Engineer: How does a nanobody grip a site that mixes greasy and aromatic side chains with an acidic loop and a lysine? The target is a DUF317 domain-containing protein from Thermomonosporaceae.

Target sequence: MSLRDVGWSQQHPTKTLTDPDDGPIEVDVEMVPLIEAVWAAGHTTIMSCQDIGESILTGGTVIPEHLWERNGAYYLGMAWLKVPADQGPRLMTTWEPLARQRRGEWLAQVPIQGGRLCGYASIHLPREQITQATDLLT

Starting nanobody: QVQLVESGGGLVQPRGSLRLSCAASGFTLGNYYMSWYRQAPGKEREMVSTIRKGSGNTNYSDSVKGRFTISRDNAKNTVYLHMNSLKPEDTAVYYCNAIGKFYDPWGQGTQVTVSS

Analyst: It has to cover the nonpolar surface while finding partners for the polar groups it buries. Every structure here is modelled, and every effect on binding is a computed judgment of that model, not a measurement. Numbering is sequential along each chain, with no antibody scheme.

Engineer: Each trial makes a replacement in the nanobody and is compared with the reference, the best design so far. What does p.Tyr32Phe do in CDR1?

Analyst: It is predicted to be neutral. Tyrosine lies against target Met47, while phenylalanine lies against target Trp8, apparently an even trade. The reference stays.

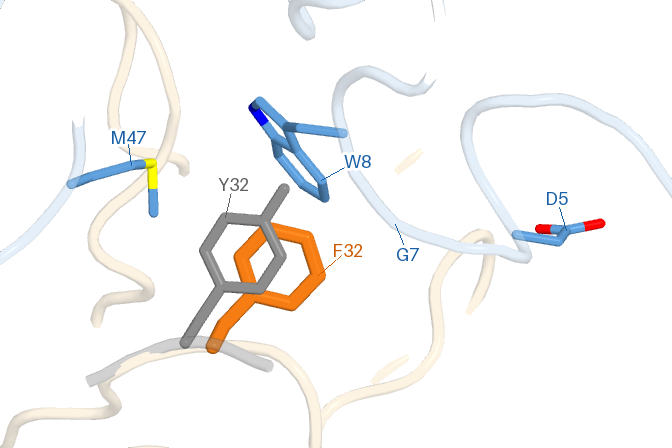
The p.Tyr32Phe site near target Trp8 and Met47, with the old side chain gray, the new one orange and target residues blue. Only one of the repeated predictions is pictured each time, with dashes for its possible hydrogen bonds; some don't hold up in repeat predictions, and the text doesn't count them.

Engineer: And p.Lys101Leu, in CDR3?

Analyst: Predicted affinity falls. Lysine nestles among target Trp8, Cys49, Ile52, Thr61 and Trp80 and hydrogen-bonds to target Ser55. Leucine yields no reliable binding geometry, perhaps because it lacks both the reach and the polar tip.

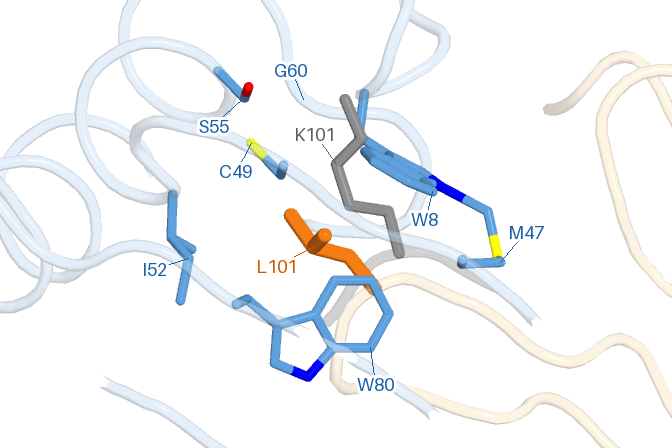
Close-up of p.Lys101Leu with target Trp8, Ile52, Ser55 and Trp80.

Engineer: What about p.Lys101Asp?

Analyst: That is predicted to be deleterious, and the complex is again uncertain. A short carboxylate probably cannot match lysine's packing and is costly to bury among tryptophans.

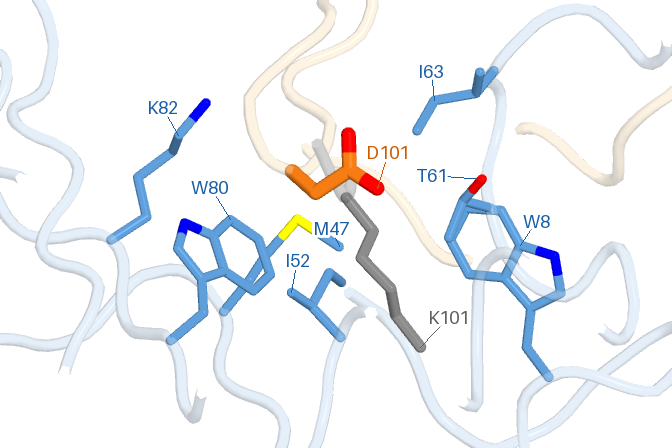
Close-up of p.Lys101Asp with target Trp8, Trp80 and Lys82.

Engineer: How does p.Gly26Tyr fare in CDR1?

Analyst: Predicted affinity holds steady, so glycine stays. It grazes target Arg4 and Asp5, and tyrosine only brushes target Leu3 and Arg4. The added ring seems to find little to rest on.

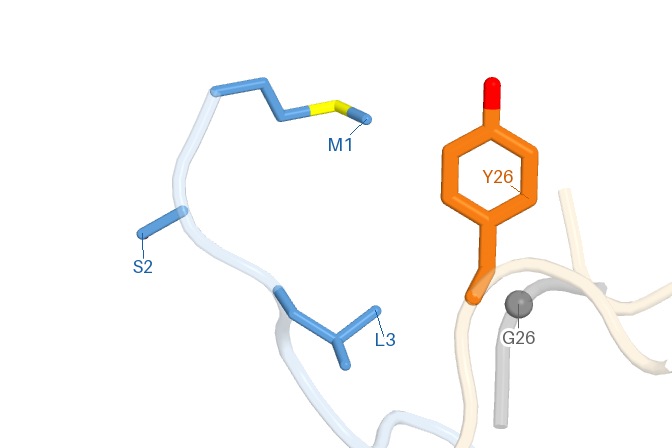
Close-up of p.Gly26Tyr with target Met1, Ser2 and Leu3.

Engineer: What comes of p.Asp104Asn in CDR3?

Analyst: A fall in predicted affinity. Aspartate forms a salt bridge with target Lys82, whereas asparagine leaves the docking unresolved. Their shapes are similar, so the charge probably matters.

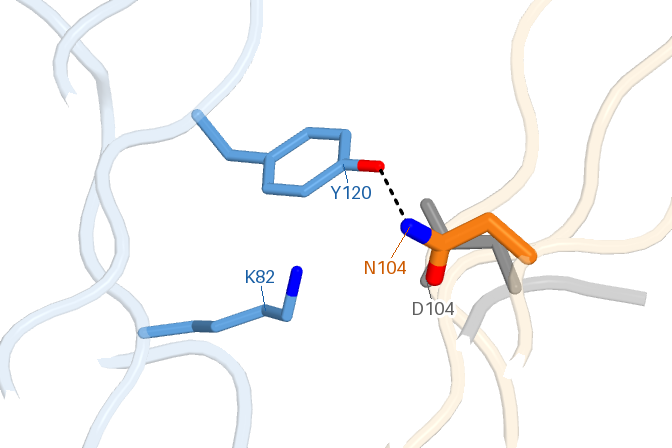
Close-up of p.Asp104Asn with target Lys82 and Tyr120.

Engineer: And p.Phe102Ser, in the same loop?

Analyst: It is predicted to be deleterious. The ring sits against target Ile56, Thr61, Ile63 and Tyr75. No dependable arrangement emerges with serine, which is presumably too small and polar to cover that patch.

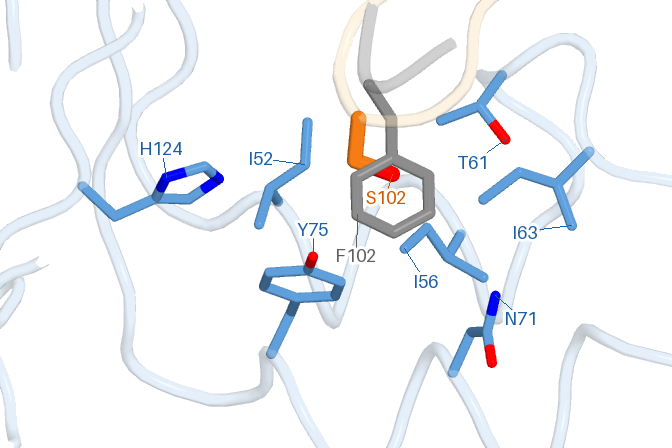
Close-up of p.Phe102Ser with target Ile56, Thr61, Ile63 and Tyr75.

Engineer: What does p.Ser35Val do in CDR1?

Analyst: Predicted affinity rises, and valine enters the reference. Serine has no consistent partner, while valine just reaches target Tyr120. So faint a contact hardly explains the gain, though valine may also stabilize the nanobody's strand.

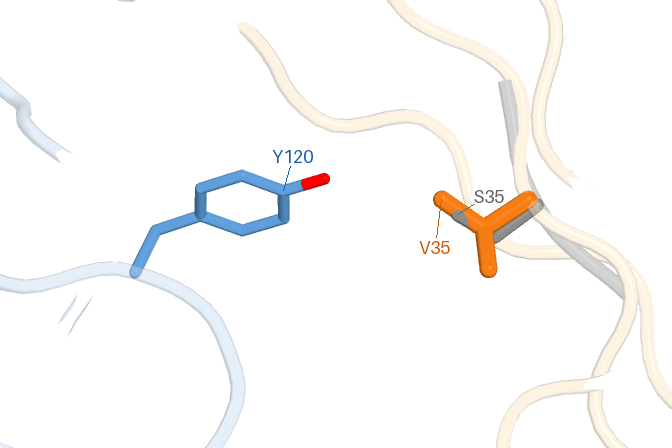
Close-up of p.Ser35Val with target Tyr120.

Engineer: Back in CDR3, what about p.Lys101Gly?

Analyst: The replacement is predicted to be deleterious. In this reference, lysine rests against target Trp8, Ile52, Thr61 and Trp80. Glycine gives no trustworthy complex, plausibly because it empties that pocket and loosens the loop.

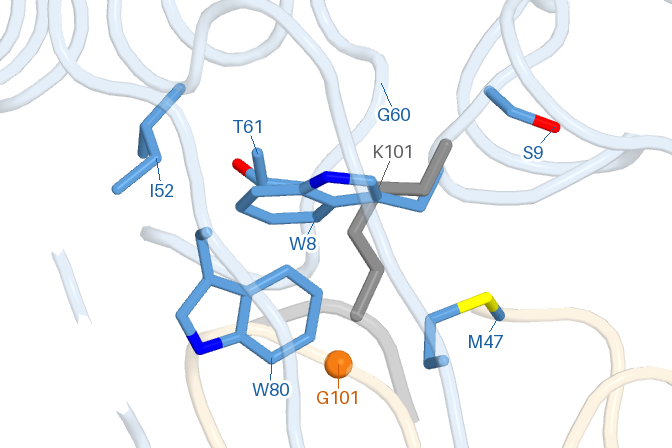
Close-up of p.Lys101Gly with target Trp8, Ile52, Thr61 and Trp80.

Engineer: And p.Phe27Leu in CDR1?

Analyst: Predicted affinity drops. Phenylalanine only skims target Val62, yet with leucine the nanobody's placement is uncertain. The contacts don't account for this; the ring may support the loop's own shape.

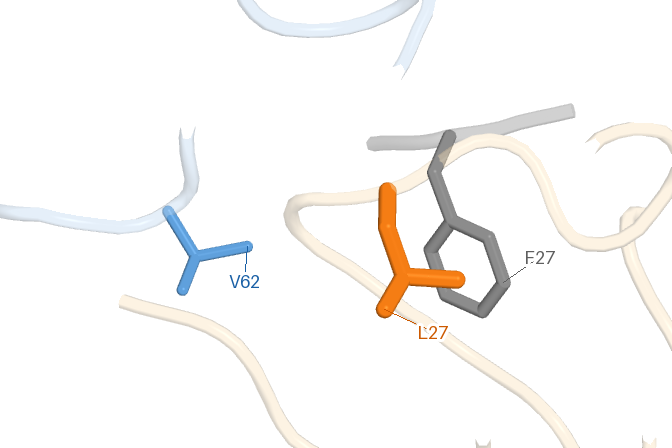
Close-up of p.Phe27Leu with target Val62.

Engineer: How does p.Tyr33Phe, also in CDR1, compare?

Analyst: It is predicted to be neutral, so tyrosine remains. Either ring leans on target Ile46, suggesting that the hydroxyl contributes little here.

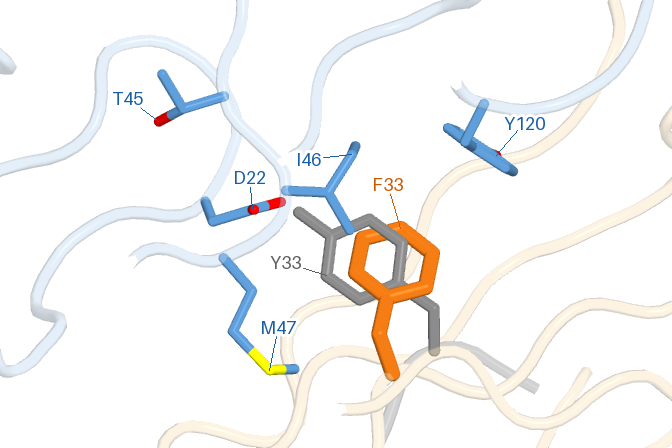
Close-up of p.Tyr33Phe with target Asp22, Ile46 and Tyr120.

Engineer: What follows from p.Gly54Thr in CDR2?

Analyst: Predicted affinity rises sharply, making this the reference. Glycine scarcely meets target Asp22. Threonine fits against it and target Pro24, and hydrogen-bonds to Asp22 through its backbone. Binder Ser55 gains backbone and side-chain hydrogen bonds to the same aspartate, and binder Val35 settles against target Tyr120, although binder Arg52 loses its salt bridge to Asp22. Threonine may hold the loop in a shape that cradles the carboxylate.

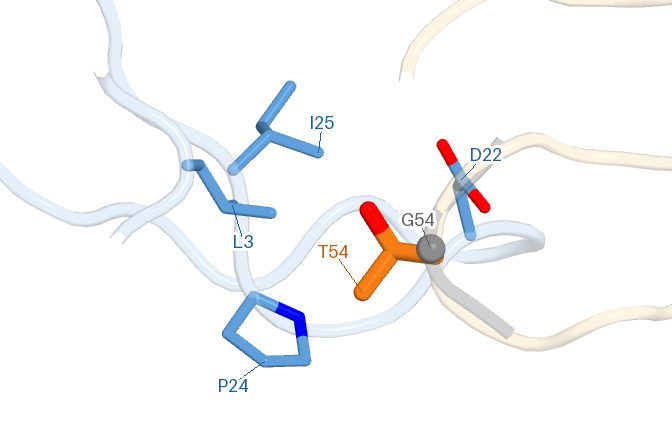
Close-up of p.Gly54Thr with target Asp22, Pro24 and Ile25.

Engineer: And p.Asn57Arg, further along CDR2?

Analyst: It is predicted to be deleterious. Asparagine hydrogen-bonds to the backbone and side chain of target Asp21. Arginine packs there and forms a salt bridge instead, while binder Arg52 loses its packing against Asp21. A compact, well-placed amide seems to suit this spot better than a long cation.

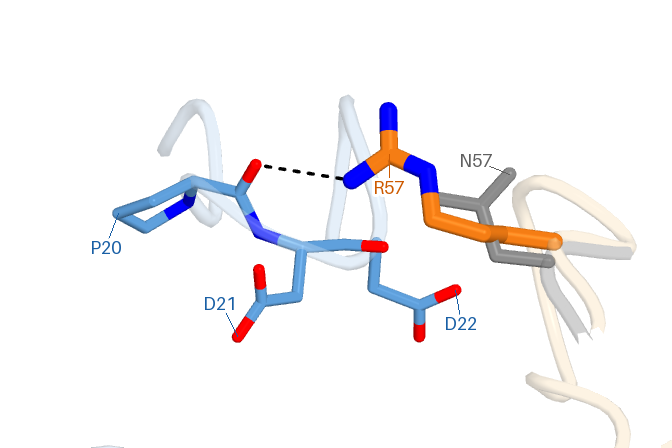
Close-up of p.Asn57Arg with target Pro20, Asp21 and Asp22.

Engineer: Returning to CDR1, what about p.Tyr33Asp?

Analyst: It is predicted to be strongly beneficial and joins the reference. Tyrosine, by now, packs against target Ile46 and Tyr120 and hydrogen-bonds to the latter. Aspartate gives that up and sits near target Asp22, an unfavorable pairing in itself. However, binder Arg52 and Lys53 gain salt bridges to Asp22, and binder Asn31 gains a hydrogen bond to the backbone of target Asp5, though Arg52 no longer packs against target Asp21. The gain is probably indirect, with the smaller, acidic side chain letting its basic neighbors reposition.

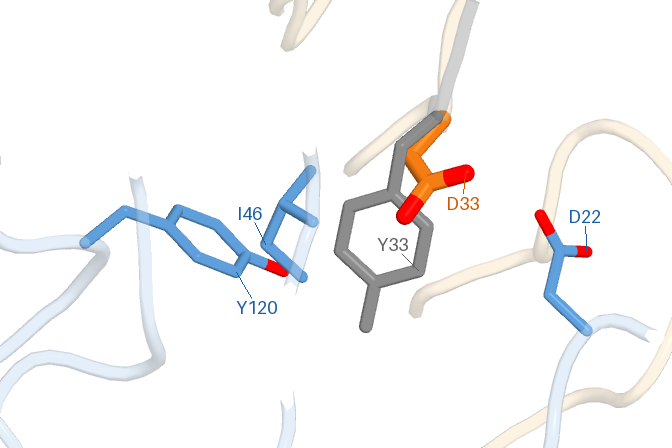
Close-up of p.Tyr33Asp with target Asp22, Ile46 and Tyr120.

Engineer: What does p.Lys101His do in CDR3?

Analyst: Predicted affinity falls. Lysine now lies among target Gly7, Trp8, Met47, Cys49, Ile52 and Trp80, hydrogen-bonding to target Ser55 and the Gly7 backbone. Histidine keeps only Ile52 and Trp80, adding target Tyr75 and a hydrogen bond to target His124. Binder Tyr32, Asp33 and Ile99 gain packing, but binder Asn31, Lys53 and Phe102 lose contacts. All the variants here suggest that the pocket favors a long chain with a charged, hydrogen-donating tip.

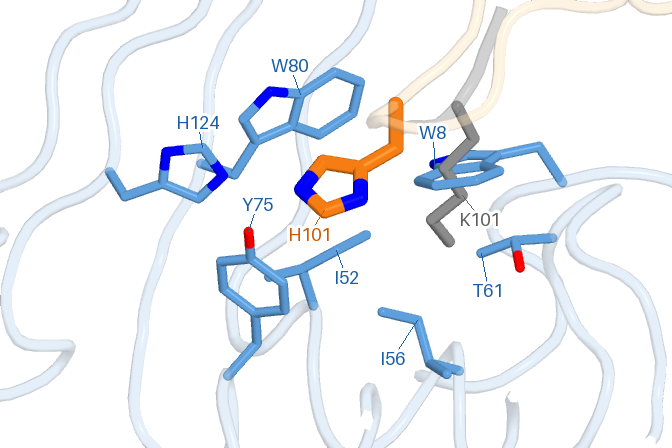
Close-up of p.Lys101His with target Trp8, Tyr75, Trp80 and His124.

Engineer: And p.Arg52Phe in CDR2?

Analyst: Predicted affinity falls steeply. Arginine forms salt bridges with target Asp21 and Asp22 and hydrogen-bonds to the backbone of target Thr45. Phenylalanine can do neither and gives no convincing complex. It may also leave binder Asp33 and target Asp22 without a positive charge to offset their repulsion.

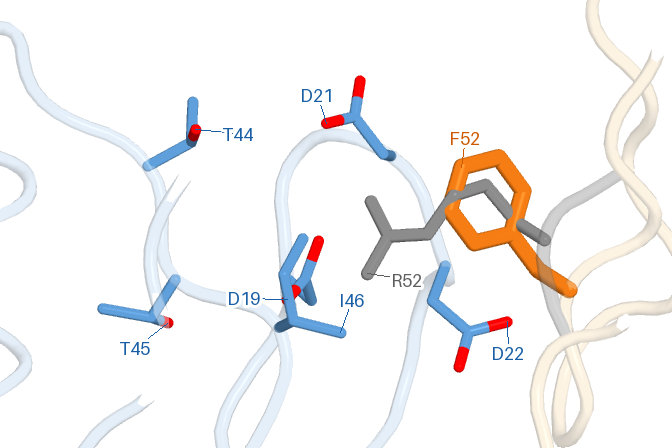
Close-up of p.Arg52Phe with target Asp21, Asp22 and Thr45.

Engineer: What about p.Pro105Thr in CDR3?

Analyst: It is predicted to be deleterious. Proline sits snugly against target Val62, which threonine only grazes. Binder Ile99 gains packing with target Ile46, but binder Lys53 loses its packing with target Met47. Proline probably supplies both nonpolar surface and rigidity.

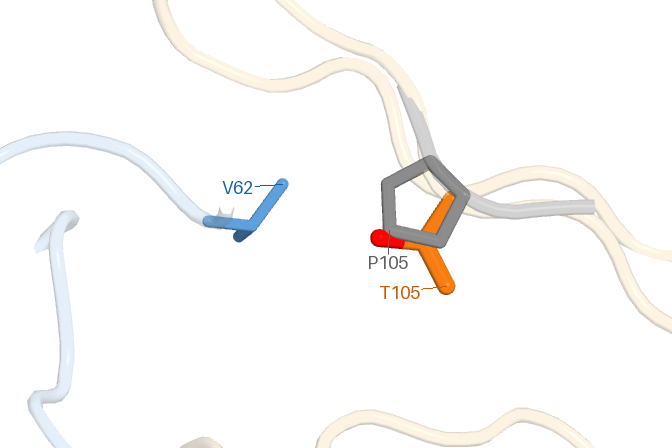
Close-up of p.Pro105Thr with target Val62.

Engineer: Which design is best overall?

Analyst: The one carrying p.Ser35Val, p.Gly54Thr and p.Tyr33Asp. Its predicted affinity is far above the start's, and its interface is modelled with confidence.

Final nanobody: QVQLVESGGGLVQPRGSLRLSCAASGFTLGNYDMVWYRQAPGKEREMVSTIRKTSGNTNYSDSVKGRFTISRDNAKNTVYLHMNSLKPEDTAVYYCNAIGKFYDPWGQGTQVTVSS

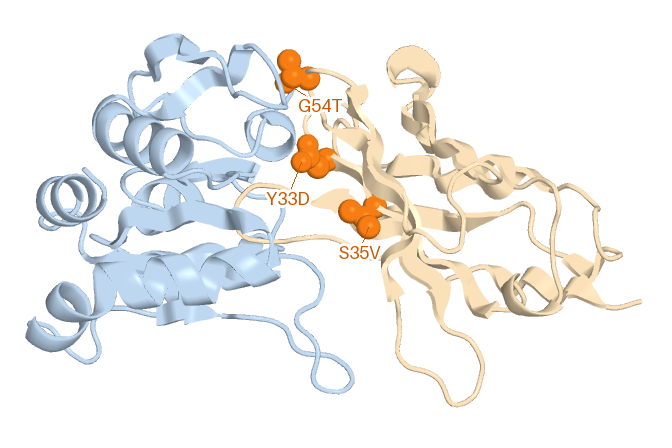
The final complex, with the target pale blue, the binder pale orange and side chains that differ from the start as orange spheres.

Engineer: So what does this target want from a binder?

Analyst: At the target's acidic Asp21 and Asp22, the predictions favor binder Arg52 and Lys53 for charge, with compact hydrogen-bonding residues at Thr54, Ser55 and Asn57. In that setting they prefer binder Asp33 to tyrosine, and they favor nonpolar binder Val35 beside target Tyr120.

In CDR3 they favor long, basic Lys101 between target Trp8 and Trp80, aromatic Phe102 on the patch around target Ile56 and Ile63, acidic Asp104 opposite target Lys82, and Pro105 against target Val62. They disfavor shortening Lys101, shrinking Phe102 or Phe27, removing the charge of Arg52 or Asp104, and trading Asn57's hydrogen bonds for an arginine salt bridge.